# Fitting an antibody to muconolactone Delta-isomerase

An arginine projects from a helical patch of muconolactone Delta-isomerase, an enzyme from Actinomycetes. Around it lie acidic and basic side chains and an exposed methionine. This patch is the target site, and the binder is an antibody Fv with a heavy chain (HC) and a light chain (LC). All structures and outcomes here are computed, and none has been checked by experiment.

Target sequence: MEFLVRTENRLPADTPGQTRDQLRKAERERAMELRADGVLKRLWRVPGRNATIGLYEAEDPAALHDALTSLPMWPWMDVTVEPLATHPQER

Starting design: VH: QVQLVQSGAEVKKPGSSVKVSCKASGYTFTDDYIHWVRQAPGQGLEWMGEIDPSDGYADYNQRFKGRVTITADESTSTAYMELSSLRSEDTAVYYCARTTFEGAVYIDIWGQGTLVTVSS VL: DIVMTQTPLSLSVTPGQPASISCRSSQSLVTTSGKNFLHWYLQKPGQSPQLLIYEVSKRASGVPDRFSGSGSGTDFTLKISRVEAEDVGVYYCMQARKMPFTFGQGTKLEIK

Predicted starting complex, target first:
Amino acid sequence: MEFLVRTENRLPADTPGQTRDQLRKAERERAMELRADGVLKRLWRVPGRNATIGLYEAEDPAALHDALTSLPMWPWMDVTVEPLATHPQER
Amino acid sequence: QVQLVQSGAEVKKPGSSVKVSCKASGYTFTDDYIHWVRQAPGQGLEWMGEIDPSDGYADYNQRFKGRVTITADESTSTAYMELSSLRSEDTAVYYCARTTFEGAVYIDIWGQGTLVTVSS
Amino acid sequence: DIVMTQTPLSLSVTPGQPASISCRSSQSLVTTSGKNFLHWYLQKPGQSPQLLIYEVSKRASGVPDRFSGSGSGTDFTLKISRVEAEDVGVYYCMQARKMPFTFGQGTKLEIK
Repeated sequence: MEFLVRTENRLPADTPGQTRDQLRKAERERAMELRADGVLKRLWRVPGRNATIGLYEAEDPAALHDALTSLPMWPWMDVTVEPLATHPQER
Repeated sequence: QVQLVQSGAEVKKPGSSVKVSCKASGYTFTDDYIHWVRQAPGQGLEWMGEIDPSDGYADYNQRFKGRVTITADESTSTAYMELSSLRSEDTAVYYCARTTFEGAVYIDIWGQGTLVTVSS
Repeated sequence: DIVMTQTPLSLSVTPGQPASISCRSSQSLVTTSGKNFLHWYLQKPGQSPQLLIYEVSKRASGVPDRFSGSGSGTDFTLKISRVEAEDVGVYYCMQARKMPFTFGQGTKLEIK
């Protein structure tokens, strides 16, 4: 199944810069794994917001949840998930 | 069609800085990370760092102890690597390279390399 | 840092004969899903490196099937079933499991 996932980063503005940098590095490394596994297919930045839109592929919603919670930034993410189905015109 | 074209060779004195450019074409510049890798004469490859051109965030190999600065200019599709406080052992060919988003995390396209010679 | 160790550092091969290059990492390169972030590059004389094999065993576009990769965890092997003149250069393994990304020392392949 494919899922369109919007994530908005709520990391507190007063987070020490060193901590923020470490979290971003860890997030990058975990995202690299998800890309290699075919779970994270594409990412877009949302102009004007600290947010991303990701196209994910997972077996079911539980597998998607496991992938999202494995991201180091999970405790500070606001997440919206839209399950997708193939439109007949894309066939 | 996808290309990374780097600035020309430079000769520098110890203690100075060098800034190498890497112009991307044939793809959306902000879709993929740009890496910098160097190679001293007769030596192997050393990863220096990477940048996400979409937000300008860079990660560095700590071996360079803050002497390297990697930047990106989205408007010109160009990445830059600046190495300061140059030493003779910084004499090397400097490559920029791209990680494609489609597939595993690997470098798929390399620039032609820029020779930087540090000598007095 | 993950240290990548290649053996041999130099290899001289008669055309048509097989060649084998070993790469060992100081830490496991396996992900939670079982994928390994190990890649192979070839740098021909006077050229930039070029991707040869990615994710241990997947050949990059245009790479002949005489090149194959294998291994998992900490031990990886690149094999060339029949060495040809155009295979001359330096072969590097690279890990992309953890930053900083690191390369092996290189293996110089020469024709006898």

Numbering is sequential along each chain. Binder residues carry HC or LC, and all others belong to the target.

At the start, HC Y33 and HC E50 meet that arginine, R28, while HC D55 and HC Y57 reach R24. Side chains from both antibody chains gather around M32, and light-chain loops face the acidic E29, E33 and D37. Each mutant is built on and compared with the baseline, the best design so far.

## Mutant 1: HC Y33Q and HC D55Y

Problem: HC Y33, in CDR-H1, lies against R28 and hydrogen-bonds to it. HC D55, in CDR-H2, forms a salt bridge with R24. What happens when they become glutamine and tyrosine?

Solution: The mutant scores below the baseline and is dropped. It has no reliable predicted pose. Losing an aromatic face beside one arginine and a negative charge beside another could both contribute.

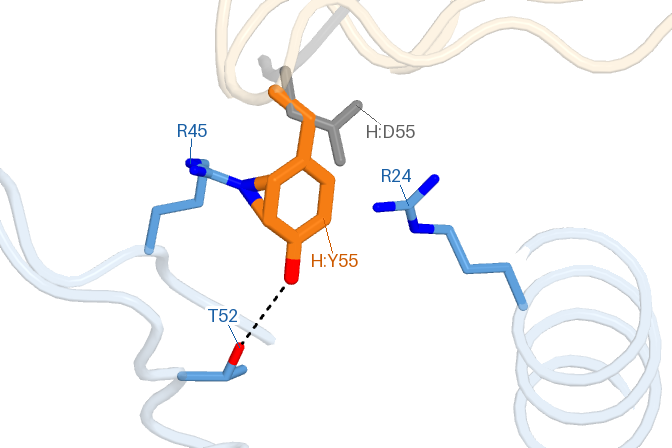
HC D55Y near target R24, R45 and T52, with the old side chain gray, the new one orange and target residues blue. Only one of the repeated predictions is pictured each time, with dashes for its possible hydrogen bonds; the text goes by what most predictions agree on, which may be fewer bonds.

## Mutant 2: HC Y33K, HC Y57R, HC F101W and LC S33E

Problem: HC Y33 contacts R28, HC Y57 meets D21 and R24, HC F101 rests on R35 and R42, and LC S33 hydrogen-bonds to D37. How do lysine, arginine, tryptophan and glutamate fare in their places?

Solution: Together they score below the baseline, with the pose left uncertain. Repulsion is a plausible cause, since positive charges arrive near R28 and R24 and a negative one near D37.

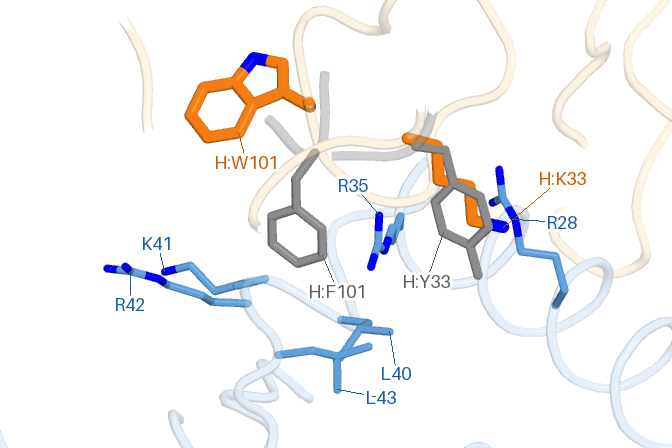
HC F101W and HC Y33K, overlaid on the earlier design's pose, with target R28, R35, L40, K41, R42 and L43.

## Mutant 3: LC M99L

Problem: LC M99, in CDR-L3, touches K25, R28 and E29, and its backbone hydrogen-bonds to E29. What does a shorter, branched leucine do?

Solution: It scores above the baseline and is carried forward. Leucine keeps the K25 and E29 contacts, including the hydrogen bond, but no longer touches R28. The contacts do not explain the gain, though a less flexible side chain may cost less to hold in place.

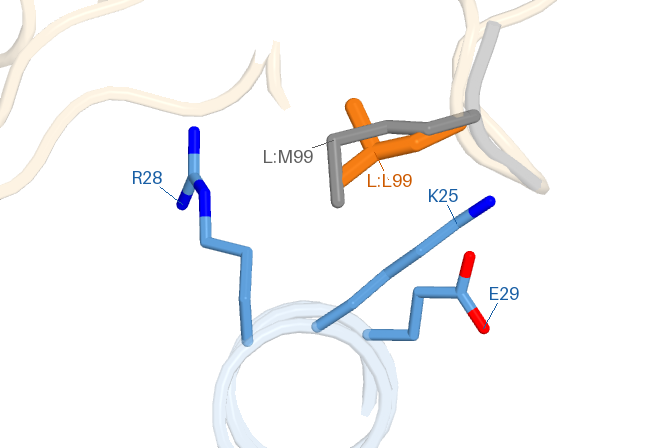
LC M99L with target K25, R28 and E29.

## Mutant 4: HC F101L, HC A104P, LC S33G and LC F101A

Problem: In CDR-H3, HC F101 lies along R35, K41 and R42, and HC A104 grazes A36. LC S33 bonds to D37, and LC F101 covers M32. What follows from three smaller residues and a proline?

Solution: This combination scores far below the baseline and cannot be placed confidently on the target. Alanine may leave a gap beside M32, or proline may distort its loop.

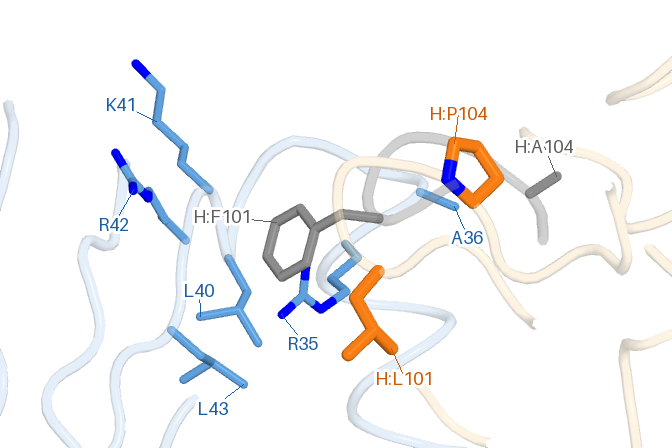
HC F101L and HC A104P with target R35, A36, L40, K41, R42 and L43.

## Mutant 5: HC Y33W and HC Y57Q

Problem: HC Y33 rests on R28, while HC Y57 bonds to D21 and leans on R24. How does the design respond to tryptophan and glutamine?

Solution: It scores far below the baseline, and no dependable pose emerges. The larger ring may crowd R28, and glutamine may cover R24 less well.

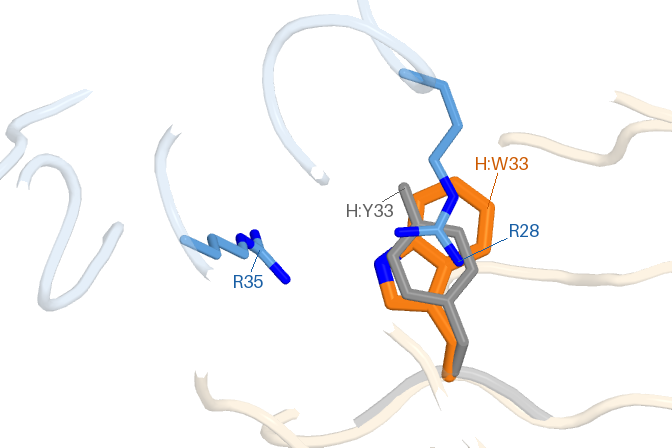
HC Y33W, overlaid on the earlier design's pose, with target R28 and R35.

## Mutant 6: HC T100Y and LC F101N

Problem: HC T100, in CDR-H3, has no lasting target contact, whereas LC F101, in CDR-L3, sits against M32. What do tyrosine and asparagine bring?

Solution: The pair scores far below the baseline, without a trustworthy pose. Polar asparagine is probably a poor partner for methionine. Mutant 4 also removes this ring, but neither mutant isolates its loss.

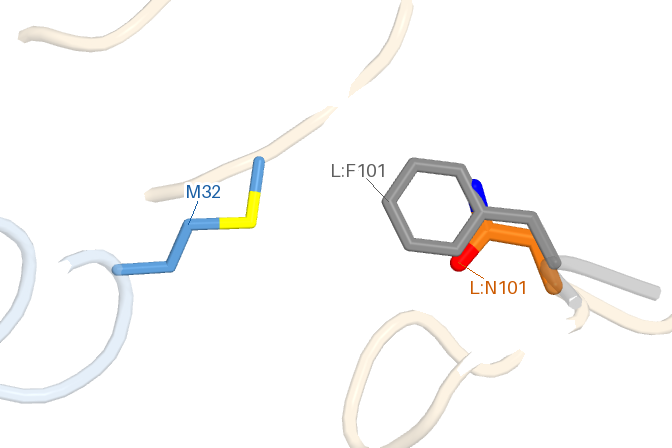
LC F101N with target M32.

## Mutant 7: LC F37L

Problem: LC F37, in CDR-L1, spans M32, E33 and A36. What is the effect of trading its ring for leucine?

Solution: The mutant scores about level with the baseline and is not adopted. Leucine reaches only A36, but the LC T32 backbone gains a hydrogen bond to E33, and LC K35 gains one to the A36 backbone. These may offset the lost packing.

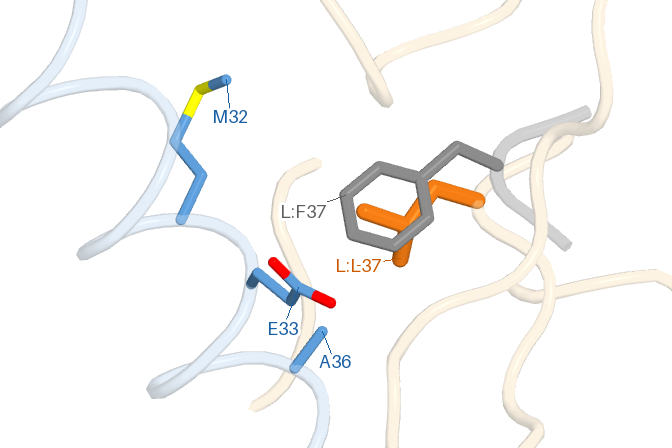
LC F37L with target M32, E33 and A36.

## Mutant 8: HC T99L

Problem: HC T99, at the base of CDR-H3, makes no persistent contact with the target. Does leucine make a difference?

Solution: On its own, it scores far below the baseline and leaves the pose unresolved. Direct contacts offer no explanation. The small, polar threonine may support the loop's shape in a space unsuited to leucine.

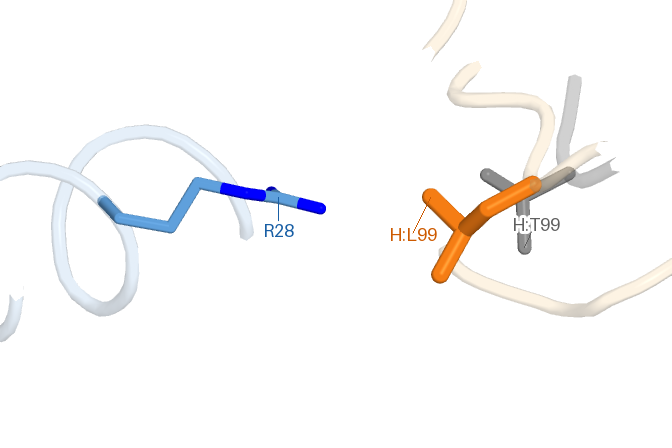
HC T99L with target R28.

## Mutant 9: HC E50Q

Problem: HC E50, in CDR-H2, forms a salt bridge with R28. How does glutamine, similar in shape but neutral, compare?

Solution: Glutamine scores far below the baseline, and the model finds no convincing placement. With size nearly unchanged, the likely cause is the missing negative charge opposite R28.

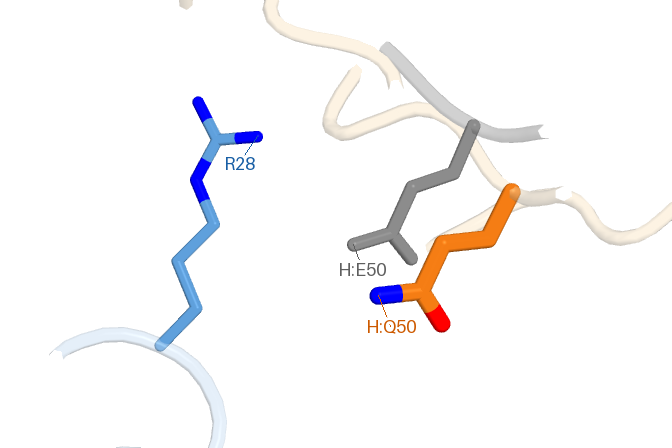
HC E50Q with target R28.

## Mutant 10: HC F101L, HC V105P, LC R97K and LC K98R

Problem: HC F101 touches R35, K41 and R42, and HC V105 touches M32. In CDR-L3, LC R97 and LC K98 form salt bridges with E33 and E29, respectively. What comes of leucine, proline and an exchange of the two basic residues?

Solution: The set scores above the baseline, and all four substitutions are kept. HC L101 retains R35, HC P105 retains M32, and LC R98 bridges to E29, while LC K97 only brushes the target. LC K35 gains a bond to the A36 backbone, and LC L99 stops packing against E29. Proline may steady CDR-H3, but no single substitution can take the credit.

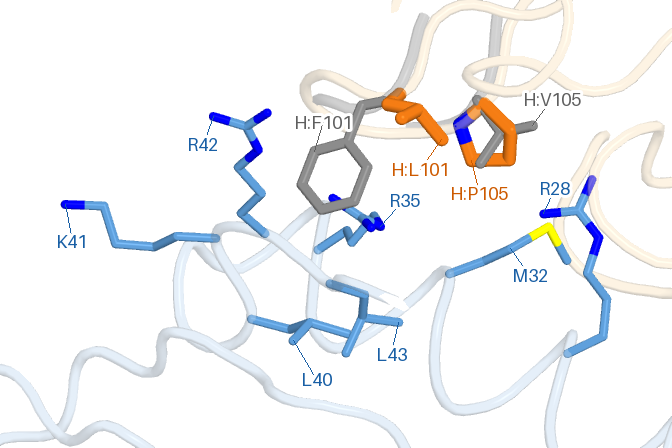
HC F101L and HC V105P with target R28, M32, R35, L40, K41, R42 and L43.

## Mutant 11: HC H35Y and LC L99Q

Problem: HC H35, in CDR-H1, just reaches R28. LC L99 lies against K25 and makes backbone hydrogen bonds to K25 and E29. Where do tyrosine and glutamine leave the design?

Solution: It scores far below the baseline, with no credible pose. Tyrosine may overfill the space near R28, and glutamine may be a poorer match for the hydrocarbon stem of K25.

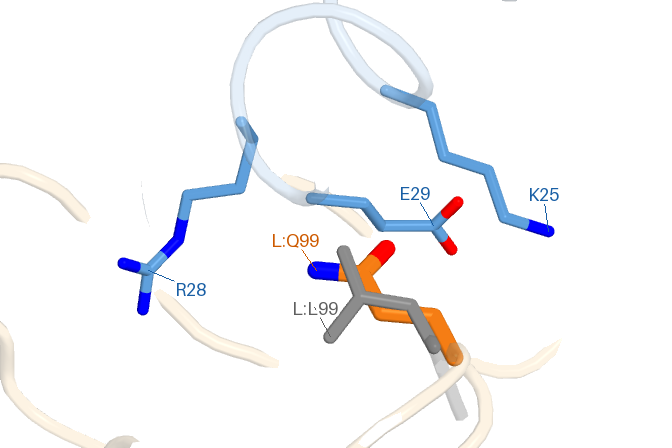
LC L99Q, overlaid on the earlier design's pose, with target K25, R28 and E29.

## Mutant 12: HC Y33E and LC K97R

Problem: HC Y33 rests against R28, and LC K97 skims E29, M32 and E33. What happens with glutamate and arginine here?

Solution: The mutant scores below the baseline, although HC E33 forms a salt bridge with R28 and LC R97 forms one with target E33. Elsewhere, HC D55 loses its bridge to R24, and hydrogen bonds from HC Y57 to D21 and LC T31 to D37 disappear. The new charge pairs may come at the expense of the wider fit.

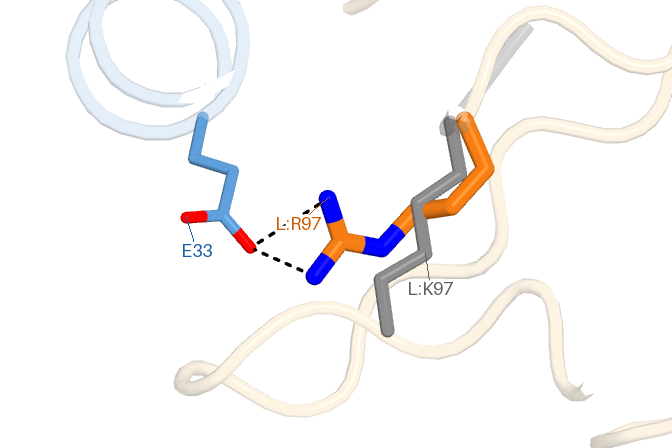
LC K97R with target E33.

## Mutant 13: LC L99M

Problem: LC L99 touches K25 and bonds through its backbone to K25 and E29. How does the original methionine do now that its neighbours have changed?

Solution: Methionine scores below the baseline, so leucine stays. The backbone bonds persist and contact with R28 returns, so the contacts do not account for the drop. The result agrees with mutant 3 and may again reflect methionine's flexibility.

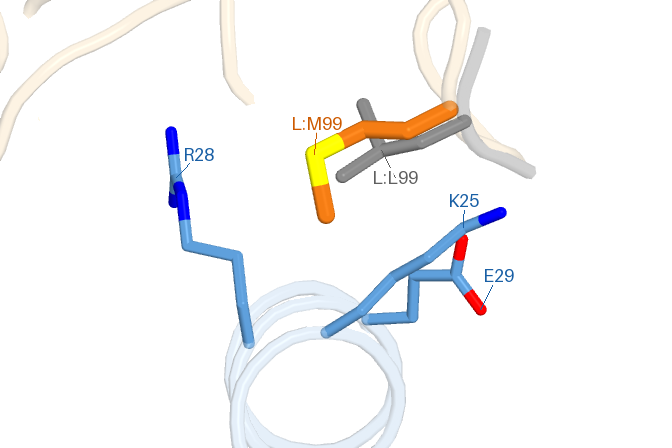
LC L99M with target K25, R28 and E29.

## Mutant 14: LC T32E and LC S33G

Problem: In CDR-L1, LC T32 lightly touches D37, while LC S33 lies against it and hydrogen-bonds to it. What do glutamate and glycine change?

Solution: Scoring above the baseline, this mutant replaces it. LC E32 forms a salt bridge with R30, and LC G33 bonds to D37 through its backbone, although LC K35 loses its bond to A36. The new charge pair is a plausible benefit, perhaps helped by glycine's freedom to turn, but neither substitution is tested alone.

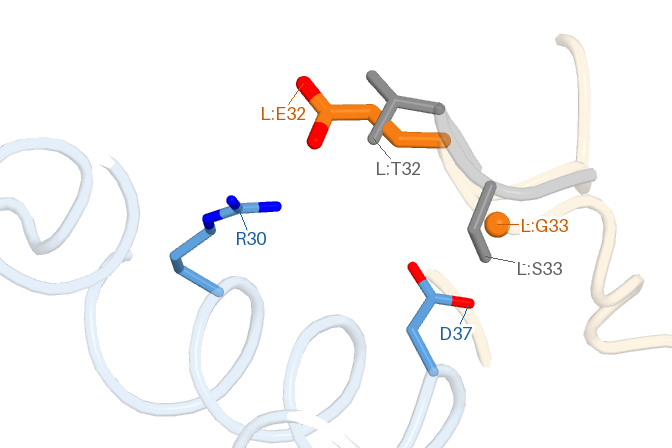
LC S33G and LC T32E with target R30 and D37.

## Mutant 15: HC Y57M and LC L99Q

Problem: HC Y57 leans on R24. LC L99 now touches K25 and R28, with backbone bonds to K25 and E29. How do methionine and glutamine compare?

Solution: They score below the baseline. HC M57 still meets R24, and LC Q99 keeps the K25 packing and E29 bond but loses the K25 bond and R28 contact. HC Y33 gains a bond to R28 and HC D59 a bridge to R24, while LC R98 and LC F101 lose their packing on E29 and M32. The light-chain losses may outweigh the heavy-chain gains.

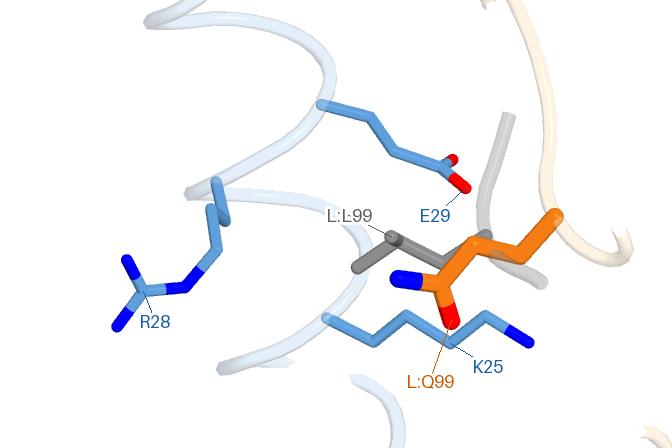
LC L99Q with target K25, R28 and E29.

## Mutant 16: HC Y57H

Problem: HC Y57 presents its ring to R24. What does histidine's smaller ring do?

Solution: The result is roughly a tie, and the baseline keeps tyrosine. Histidine lies against R24 and adds a hydrogen bond to it, while LC L99 loses contact with R28. Either ring seems able to serve here.

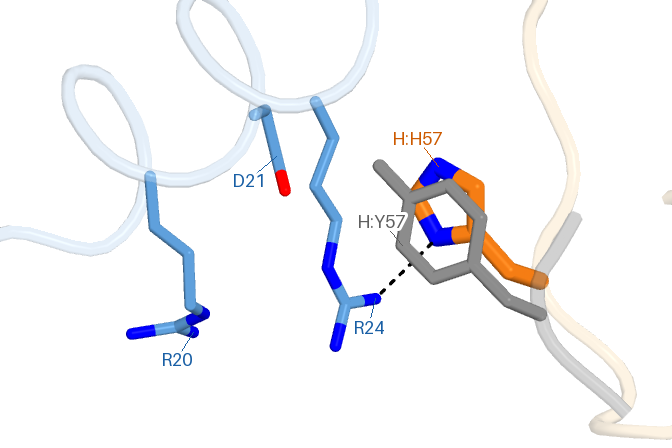
HC Y57H with target R20, D21 and R24.

## Mutant 17: LC F37M and LC L38F

Problem: LC F37 covers M32, E33 and A36, and its neighbour LC L38 has no regular target contact. What results from methionine and phenylalanine?

Solution: The pair scores above the baseline and is adopted. LC M37 covers the same residues, and LC F38 stays off the target. LC E32 gains a backbone bond to E33, LC L99 trades R28 for M32, and LC K35 leaves A36. Repacking within the light chain may seat the loops better, though the two substitutions cannot be separated.

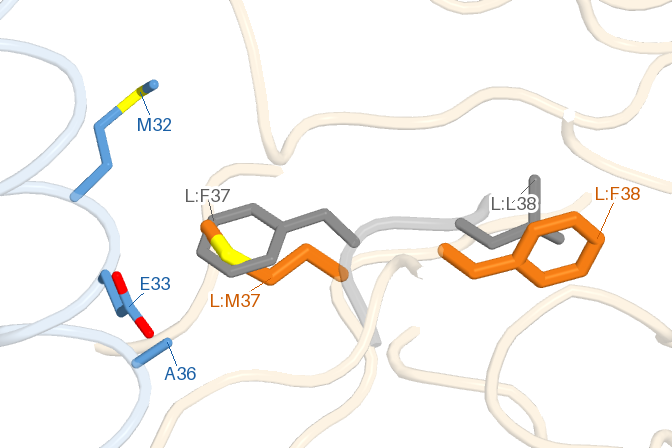
LC F37M and LC L38F with target M32, E33 and A36.

## The resulting design

Mutant 17 is the best overall and scores far above the start, with a confidently predicted interface. It carries HC F101L, HC V105P, LC T32E, LC S33G, LC F37M, LC L38F, LC R97K, LC K98R and LC M99L.

Final design: VH: QVQLVQSGAEVKKPGSSVKVSCKASGYTFTDDYIHWVRQAPGQGLEWMGEIDPSDGYADYNQRFKGRVTITADESTSTAYMELSSLRSEDTAVYYCARTTLEGAPYIDIWGQGTLVTVSS VL: DIVMTQTPLSLSVTPGQPASISCRSSQSLVTEGGKNMFHWYLQKPGQSPQLLIYEVSKRASGVPDRFSGSGSGTDFTLKISRVEAEDVGVYYCMQAKRLPFTFGQGTKLEIK

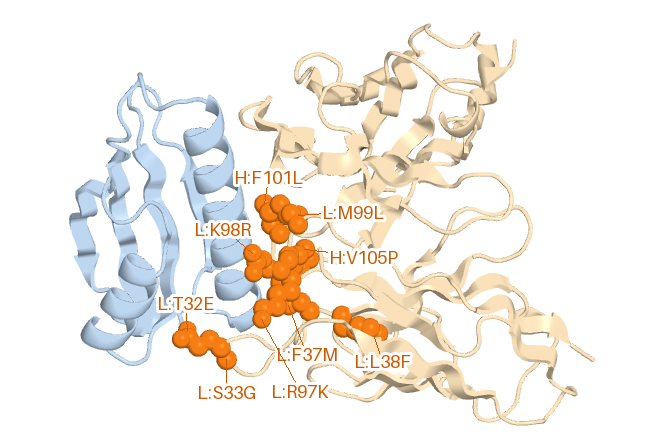
The whole final complex, with the target pale blue, the binder pale orange and side chains that differ from the start as orange spheres.

## What this target wants from a binder

At R28, the predictions favor a negative charge from HC E50 with the ring of HC Y33 alongside. The evidence for the charge is direct, whereas the tyrosine is only ever replaced in combinations, all of which score lower. At R24, tyrosine or histidine serves at HC 57.

Around M32, they favor nonpolar cover from HC P105, LC M37, LC L99 and LC F101, with HC L101 against nearby R35. Leucine is preferred to methionine at LC 99, where the backbone bonds to K25 and E29. Among the surrounding charges, the favored design pairs LC R98 with E29 and LC E32 with R30, and offers D37 hydrogen bonds from LC T31 and the LC G33 backbone.

The predictions argue against neutralizing HC E50 or putting leucine at HC 99. Less directly, they disfavor small or polar residues at LC 101, glutamine at LC 99, and like charges facing each other. An added salt bridge appears worthwhile only if the rest of the interface keeps its fit.